# Designing a minibinder against a Colletotrichum BTB domain-containing protein

The surface this binder covers lies near the C-terminal end of a BTB domain-containing protein from the Colletotrichum graminicola species complex. It is a largely helical patch, running into a terminal loop, where hydrophobic side chains mix with serines, lysines and arginines.

Target sequence: METPTSIVSRFGGNDHALIESGLLADYEVECDGKTWRLHKVILCSRSSFFKKLILDYPSQVKTGNHVAILDFNAQQMGLVISYIYAGNIQFNCMVQKGERLQTAIQLLILDAYFDVDNLYEDVNNHLYDYMIPQILISARLGDLSVDLKDWVAAGRLVYSGFSKARDKIKEDFLKITFDFPDLRKQILKSPEFKELCLKYRDFSSDSMLKLLKDGIIVPQ

Starting binder, 67 residues: RKWDKKRIFKVFRRANPETQLLLFELFIYRYERNNGNGELDVDITEEEYEEGEEEFERIEEEVEEEE

Backbone model:
Amino acid sequence: METPTSIVSRFGGNDHALIESGLLADYEVECDGKTWRLHKVILCSRSSFFKKLILDYPSQVKTGNHVAILDFNAQQMGLVISYIYAGNIQFNCMVQKGERLQTAIQLLILDAYFDVDNLYEDVNNHLYDYMIPQILISARLGDLSVDLKDWVAAGRLVYSGFSKARDKIKEDFLKITFDFPDLRKQILKSPEFKELCLKYRDFSSDSMLKLLKDGIIVPQ
Amino acid sequence: RKWDKKRIFKVFRRANPETQLLLFELFIYRYERNNGNGELDVDITEEEYEEGEEEFERIEEEVEEEE
């Protein structure tokens, strides 16, 4: 398989470079002490959150073309901005093996807030076409400890939130956890599963319900 | 006594977190013994098995009193 020689970008590779240069920037996003100089035409065309914020609020002159995002840290904000400008997730999700699931989950959580075109579908496709198959290879090779740390970190992200929008993300996380027998077996006997159940009552309940619905646990 | 899925979930939901983990092990062990091919490797002691059944029945009685 040839290594991708260019980053396949839905929107052209040059859009992503505009994040660093700030060339022709007309909007500013501040989050967690970091500021990005960004472009209204890109933000509004690719995110319903930014479209409403920039276009529907009274007087763009009055707002000063700036927003402070308080619900995320700089790393999370960087992930979603990078996706908005590049239109793909391969750069961010393949950086470190032990962070693939948590990064995918972070992107889904960010999409629930920012409503970014294609992001949810792209993350799910990458999960099932790439990440899950590689995790299953690790399970068969007996080398799942890094993936279990990644999985429990993803679980903490899913179950620490209170938003109704997270019901879909919870459903997706439970599918990842339980739909693949080789992975499910390792998770159910792991200290990571016990940790998540003890910390988050909703995870324990959702897990039992999923196992019952799928027929993995049945009455005698 | 046969327990349906709704009853199992009602009881499970009321258990404290440590009991929930014991019930996971109990139900998975029962499934593997009766219907499984050994894919789920659950080790449970006789004492844990008995404790799990006793706790399930105790909580089930609480559920019935509410109904």

Every structure and every effect on binding described here comes from computation rather than experiment. Each mutant is compared with the parent sequence, meaning the best design up to that point. Residues numbered 67 or lower below are the binder's, and those with three-digit numbers are the target's.

## Phe12→Tyr/Leu21→Trp

Should I worry that Phe12→Tyr/Leu21→Trp might wreck binding?

No, predicted binding stays about the same. In the binder's first helix, Tyr12 keeps phenylalanine's packing against target Ser204 and Met208, reaches Ser205 and hydrogen-bonds to Ser204. In the second helix, Trp21 trades Leu198 for Phe193, while Glu25 loses its salt bridge to Lys194. Gains and losses may cancel, and the parent sequence stays.

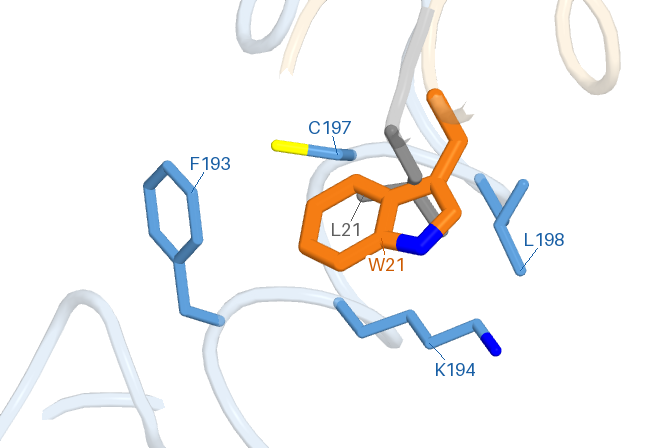
Leu21→Trp beside target Phe193, Lys194, Cys197 and Leu198, with the old side chain gray, the new one orange and target residues blue. Only one of the repeated predictions is pictured each time, with dashes for its possible hydrogen bonds; the text follows the consensus of the predictions, so the two can differ.

## Arg14→Lys

Does Arg14→Lys make a better, worse or equivalent binder?

An equivalent one, by prediction. Neither side chain holds a steady contact with the target from this spot in the first helix, and both are positively charged, so the interface probably sees little difference. The substitution is not kept.

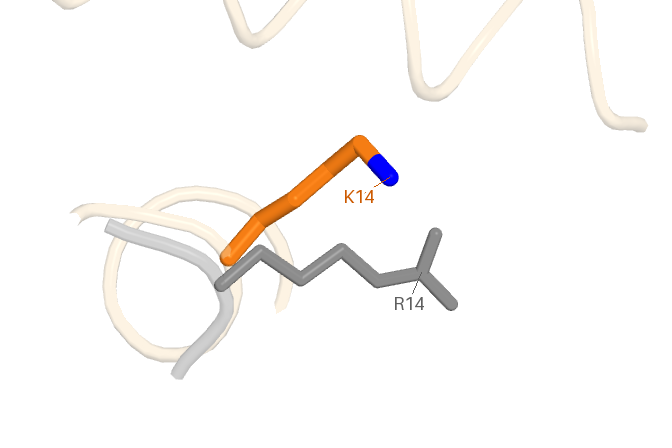
Arg14→Lys, with no target residue near enough to draw.

## Glu39→Asp

Is the Glu39→Asp mutant a stronger binder?

No, it is expected to bind about as well. Glu39, in the loop after the second helix, only grazes target Pro181 and Lys185, and the shorter aspartate grazes just Lys185. Shortening such a loosely engaged side chain seems to cost little. Glutamate stays.

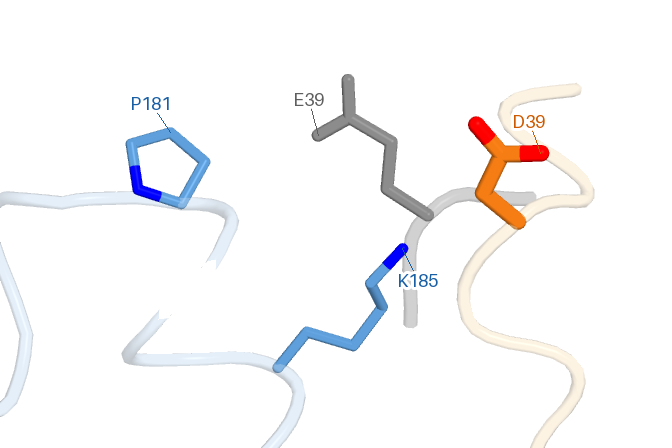
Glu39→Asp near target Pro181 and Lys185.

## Phe9→Asp/Arg33→Trp

Could Phe9→Asp/Arg33→Trp damage binding?

Yes, binding is predicted to worsen. Phe9 rests against target Ser205 and Leu209, whereas Asp9 scarcely reaches Leu209. Arg33, on the second helix, only brushes Gln220, and Trp33 finds no lasting partner. Replacing a ring with a small charged group beside hydrophobic surface is the likelier cause, though the substitutions are not separated. Both are dropped.

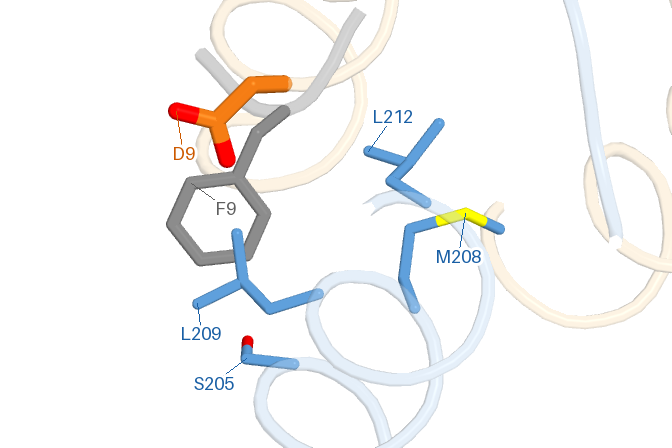
Phe9→Asp among target Ser205, Met208, Leu209 and Leu212.

## Glu39→Gln

How does Glu39→Gln compare: better, worse or equivalent?

Equivalent in the model. Glutamine removes the charge and, like glutamate, only skims target Pro181 and Lys185, now brushing Arg184 too. The charge apparently contributes little in this parent sequence, which is retained.

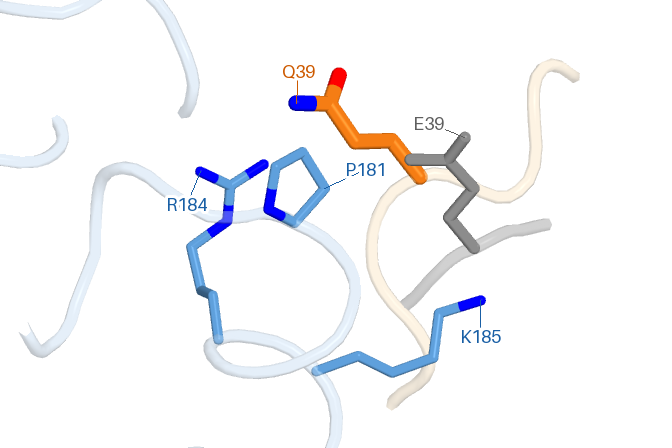
Glu39→Gln near target Pro181, Arg184 and Lys185.

## Phe9→Trp/Phe24→Ile

Does the Phe9→Trp/Phe24→Ile mutant bind more strongly?

Yes, it is predicted to be stronger. Trp9 keeps target Ser205 and Leu209 and extends its larger ring to Met208. In the second helix, Ile24 gives up phenylalanine's contacts with Phe193, Ser207, Met208 and Leu211 and settles against Ser204. Binder Leu21 and Ile28 pick up Phe193 and Leu211, respectively.

Broader hydrophobic coverage may outweigh the loss of Gln20's hydrogen bond and Glu25's salt bridge, but neither substitution can claim the gain alone. This mutant becomes the parent sequence.

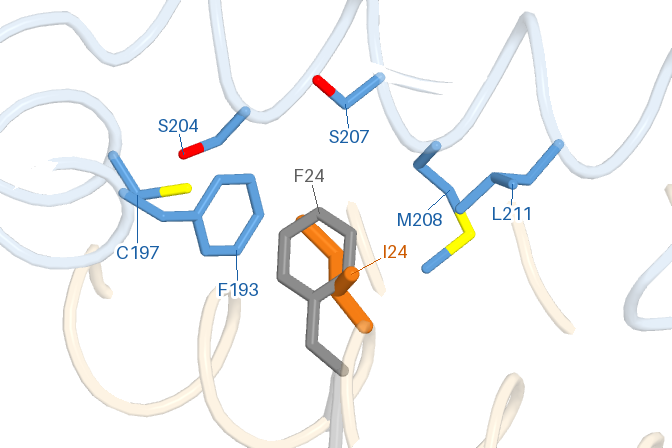
Phe24→Ile among target Phe193, Ser204, Ser207, Met208 and Leu211.

## Phe12→Ile/Tyr31→Phe

Is Phe12→Ile/Tyr31→Phe a threat to binding?

Yes, predicted binding falls sharply. Ile12 still meets target Met208 but loses Ser204, and binder Ile28 slips off Leu211. Phe31, late in the second helix, touches Ile216 and Ile217 just as tyrosine does. Position 12 may need a flat ring, which phenylalanine and tyrosine both supply, although the missing hydroxyl at 31 could also matter. Neither substitution is kept.

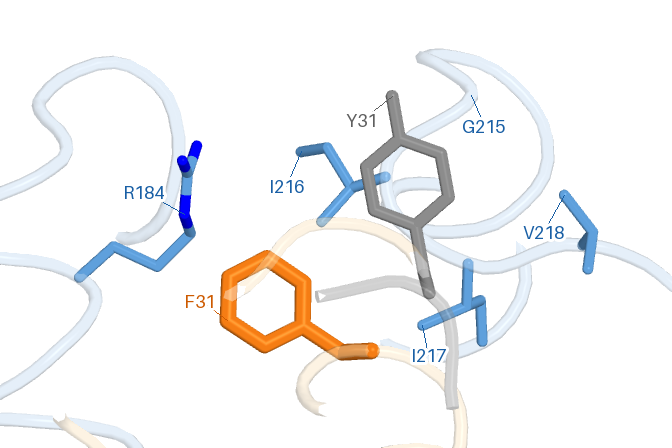
Tyr31→Phe near target Arg184, Gly215, Ile216, Ile217 and Val218.

## Ala15→Trp

Is Ala15→Trp better, worse or equivalent?

Far worse, by prediction. Ala15 sits in the turn between the first two helices, with its backbone hydrogen-bonded to target Arg201. With tryptophan there, the binder cannot be placed reliably, so the new contacts are unknown. The bulky ring may crowd the turn. Alanine stays.

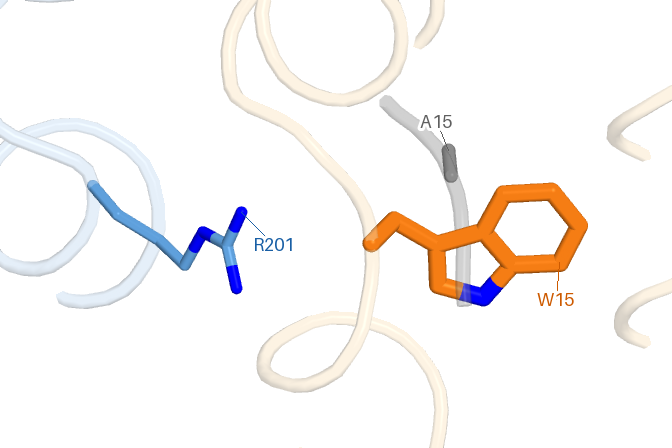
Ala15→Trp beside target Arg201.

## Ile24→Phe/Glu25→Lys

Is Ile24→Phe/Glu25→Lys a stronger binder?

No, its computed binding is about the same. Phe24 keeps target Ser204 and regains Phe193, Ser207, Met208 and Leu211, while binder Ile28 loses Leu211. Glu25 only grazes Lys194 in this parent sequence, and Lys25 makes no steady contact. The tie hints that Trp9 drives the earlier gain, though the charge reversal clouds the comparison. The parent sequence stands.

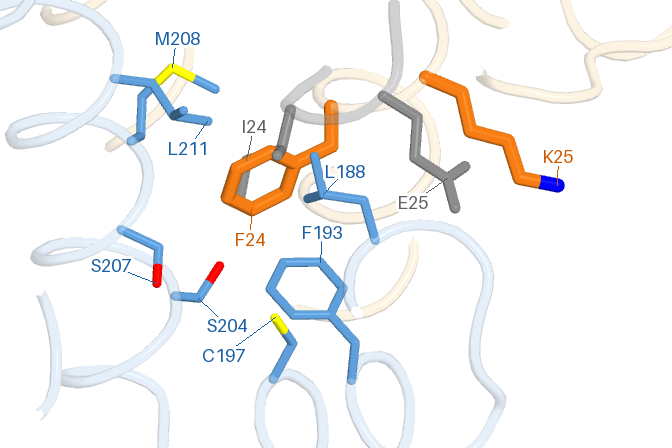
Ile24→Phe/Glu25→Lys with target Leu188, Phe193, Ser204, Ser207, Met208 and Leu211.

## Ile24→Met/Asp41→Gly

Should I expect Ile24→Met/Asp41→Gly to hurt binding?

No, the model leaves binding roughly unchanged. Flexible Met24 reaches beyond target Ser204 to the same residues as phenylalanine. In the loop, Gly41 gives up aspartate's packing against Lys185 and only skims Lys185 and Lys189. Position 24 seems to accept several hydrophobic shapes, though a gain there could mask a loss at 41. The mutant is set aside.

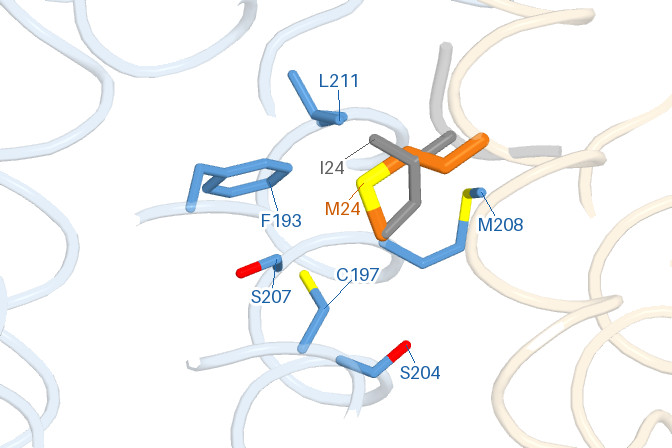
Ile24→Met among target Phe193, Ser204, Ser207, Met208 and Leu211.

## Leu40→Ile

Where does Leu40→Ile land: better, worse or equivalent?

It is predicted to be a better binder. This loop residue hardly meets the target, brushing Lys185 as leucine and Lys189 as isoleucine, so contacts do not explain the gain. Isoleucine branches closer to the backbone and might favor a useful loop shape. It enters the parent sequence.

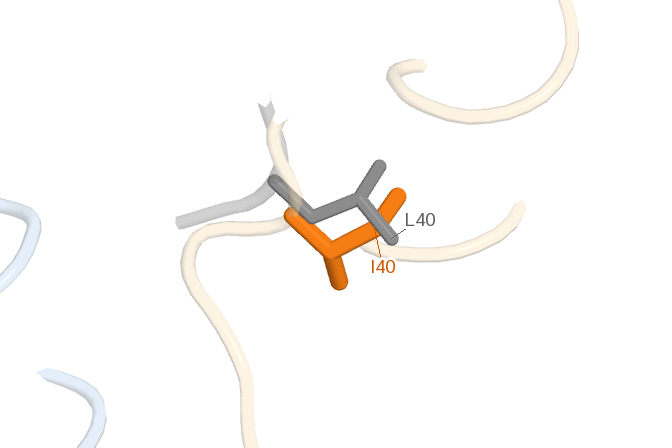
Leu40→Ile, with no target residue close enough to appear.

## Ile28→Thr/Tyr31→Val

Does Ile28→Thr/Tyr31→Val strengthen binding?

No, this mutant is expected to be weaker. The smaller, more polar Thr28 keeps target Leu188 but loses Leu211, and Val31 keeps Ile217 but loses Ile216. Binder Asp41 also loses the salt bridge it now makes with Arg184. Shrinking both side chains probably leaves hydrophobic surface poorly covered by the second helix. Both are discarded.

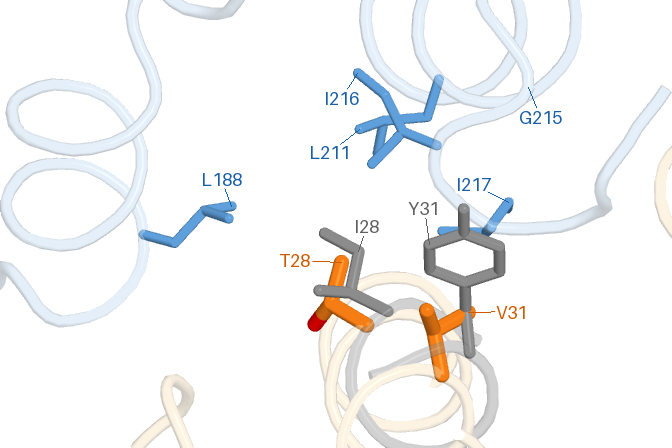
Ile28→Thr/Tyr31→Val near target Leu188, Leu211, Ile216 and Ile217.

## Val42→Met

Might Val42→Met spoil binding?

Yes, it lowers predicted binding. Both side chains lie against target Leu188, but with methionine the Asp41 salt bridge to Arg184 and the Ile24 contact with Ser204 disappear. The longer side chain may shift the loop, and the binder with it. Valine is retained.

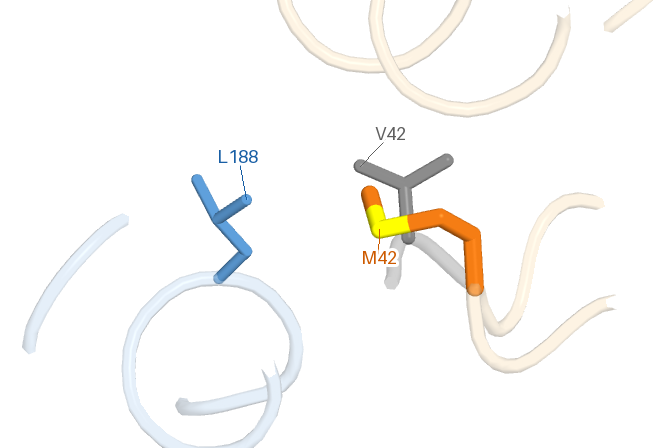
Val42→Met against target Leu188.

## Asp4→Trp/Asp41→Glu

Is Asp4→Trp/Asp41→Glu an improvement, a setback or neither?

A setback in the model. Asp4, just before the first helix, grazes target Val218, whereas Trp4 lies against Ile217, Val218 and Pro219. Glu41 preserves aspartate's salt bridge to Arg184 and its packing on Lys185. Binder Phe27 gains Met208 and Tyr31 loses Ile217. These contacts do not readily explain the decline, and the parent sequence stays.

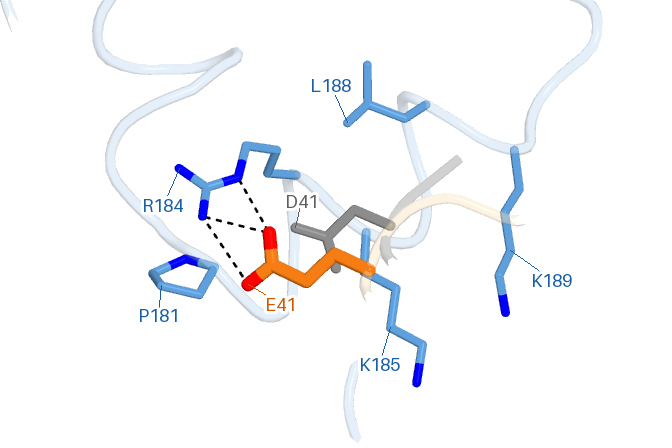
Asp41→Glu near target Arg184, Lys185, Leu188 and Lys189.

## Ile8→Val/Phe27→Tyr

Is the Ile8→Val/Phe27→Tyr mutant a tighter binder?

Yes, it is predicted to be tighter. Val8, in the first helix, keeps target Leu212 and adds Met208 despite being smaller. Tyr27, in the second, leaves Ile217 for Met208, Leu211, Leu212 and Ile216. Binder Trp9, Phe12 and Ile24 also gain packing, which suggests that both helices seat more closely around Met208. The substitutions share the credit and are carried forward.

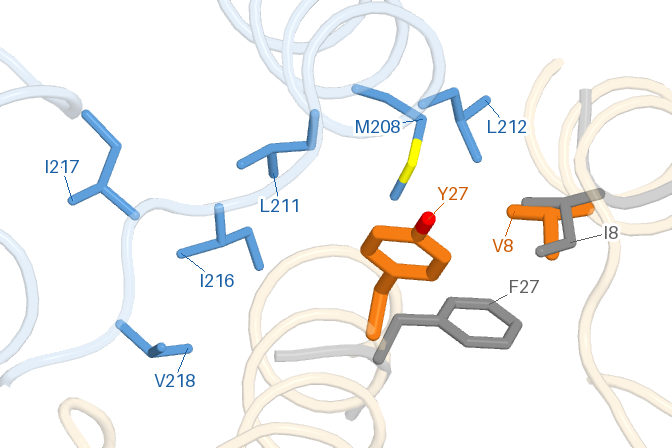
Ile8→Val/Phe27→Tyr with target Met208, Leu211, Leu212, Ile216 and Ile217.

## Glu39→Asp in the current parent sequence

Should I be concerned about Glu39→Asp in this setting?

No, computed binding is about the same. Glu39 now forms a salt bridge with target Lys185 and rests against Pro219. Aspartate loses Pro219 but keeps the bridge, so the extra length appears dispensable. The parent sequence keeps glutamate.

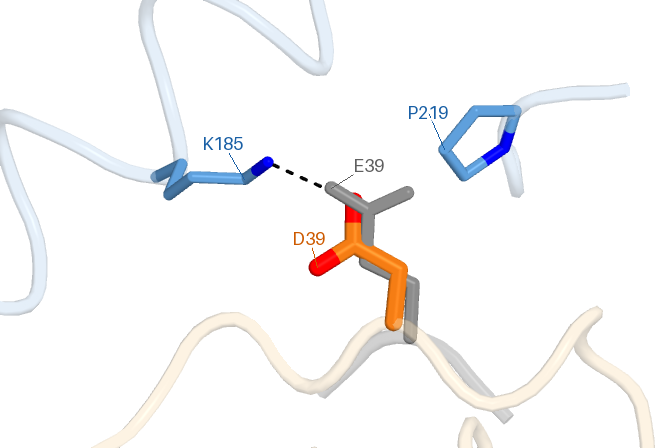
Glu39→Asp beside target Lys185 and Pro219.

## Val8→Leu

Does Val8→Leu leave the binder better, worse or equivalent?

Much worse, according to the prediction. Valine packs against target Met208 and Leu212, while leucine only brushes Leu212 and Ile217. Trp9, Phe12 and Ile24 lose the contacts they gained with Ile8→Val/Phe27→Tyr. Unlike valine and isoleucine, leucine branches farther from the backbone, and that shape may prop the helix away from the target. Valine stays.

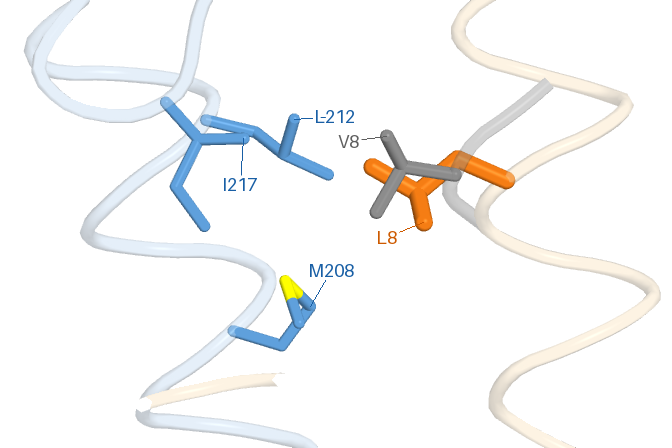
Val8→Leu near target Met208, Leu212 and Ile217.

## Glu18→Tyr/Asp41→Leu

Is Glu18→Tyr/Asp41→Leu a stronger binder?

No, it is predicted to be far weaker. Glu18, early in the second helix, packs against target Leu198, which Tyr18 scarcely touches. Leu41 meets Lys185 and Leu188 but cannot form aspartate's salt bridge to Arg184. Binder Glu32 loses its own bridge to Arg184, and Val42 leaves Leu188. Losing these charge pairs may contribute, though Gly41 is tolerated in an earlier mutant and Tyr18 could share the blame. Neither substitution is kept.

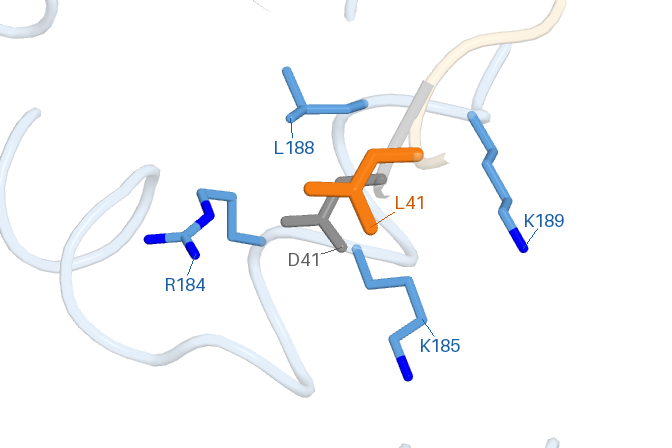
Asp41→Leu among target Arg184, Lys185, Leu188 and Lys189.

## What does this target want from a binder?

The best design carries Ile8→Val/Phe9→Trp/Phe24→Ile/Phe27→Tyr/Leu40→Ile. It is predicted to bind far better than the starting binder, with a confidently modelled interface.

Final sequence: RKWDKKRVWKVFRRANPETQLLLIELYIYRYERNNGNGEIDVDITEEEYEEGEEEFERIEEEVEEEE

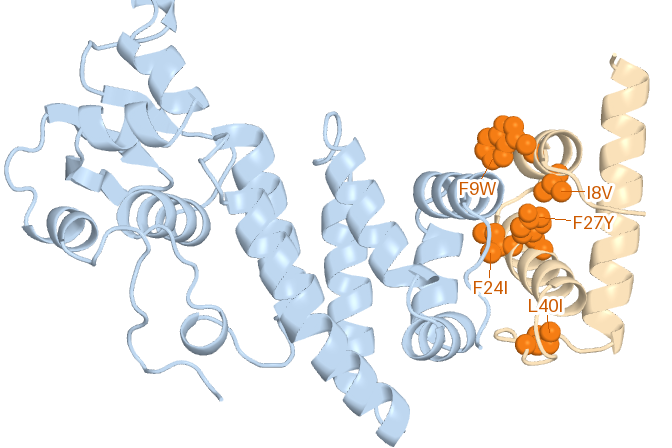
The final complex, with the target pale blue, the binder pale orange and the side chains that differ from the start as orange spheres.

The predictions favor close hydrophobic packing around target Met208, Leu211, Leu212 and Ile216. On the first helix, that means a compact, beta-branched residue at 8 and aromatic rings at 9 and 12. On the second, it means tyrosine at 27 and substantial side chains such as Ile28 and Tyr31. Leu21 covers Phe193 and Cys197, while position 24 appears to accept isoleucine, phenylalanine or methionine. Several of these preferences rest on paired substitutions.

Toward the edges, the predictions favor small Ala15 beside Arg201, isoleucine at 40 and valine at 42 against Leu188. Acidic residues at 32, 39 and 41 complement Arg184 and Lys185, although none is shown to be essential.

The clearest things to avoid are leucine at 8, tryptophan at 15 and methionine at 42, each of which lowers predicted binding by itself. Paired substitutions also caution against losing the rings at 9 or 12, shrinking 28 and 31 together, and replacing the acids at 4, 18 or 41 with bulky, greasy residues.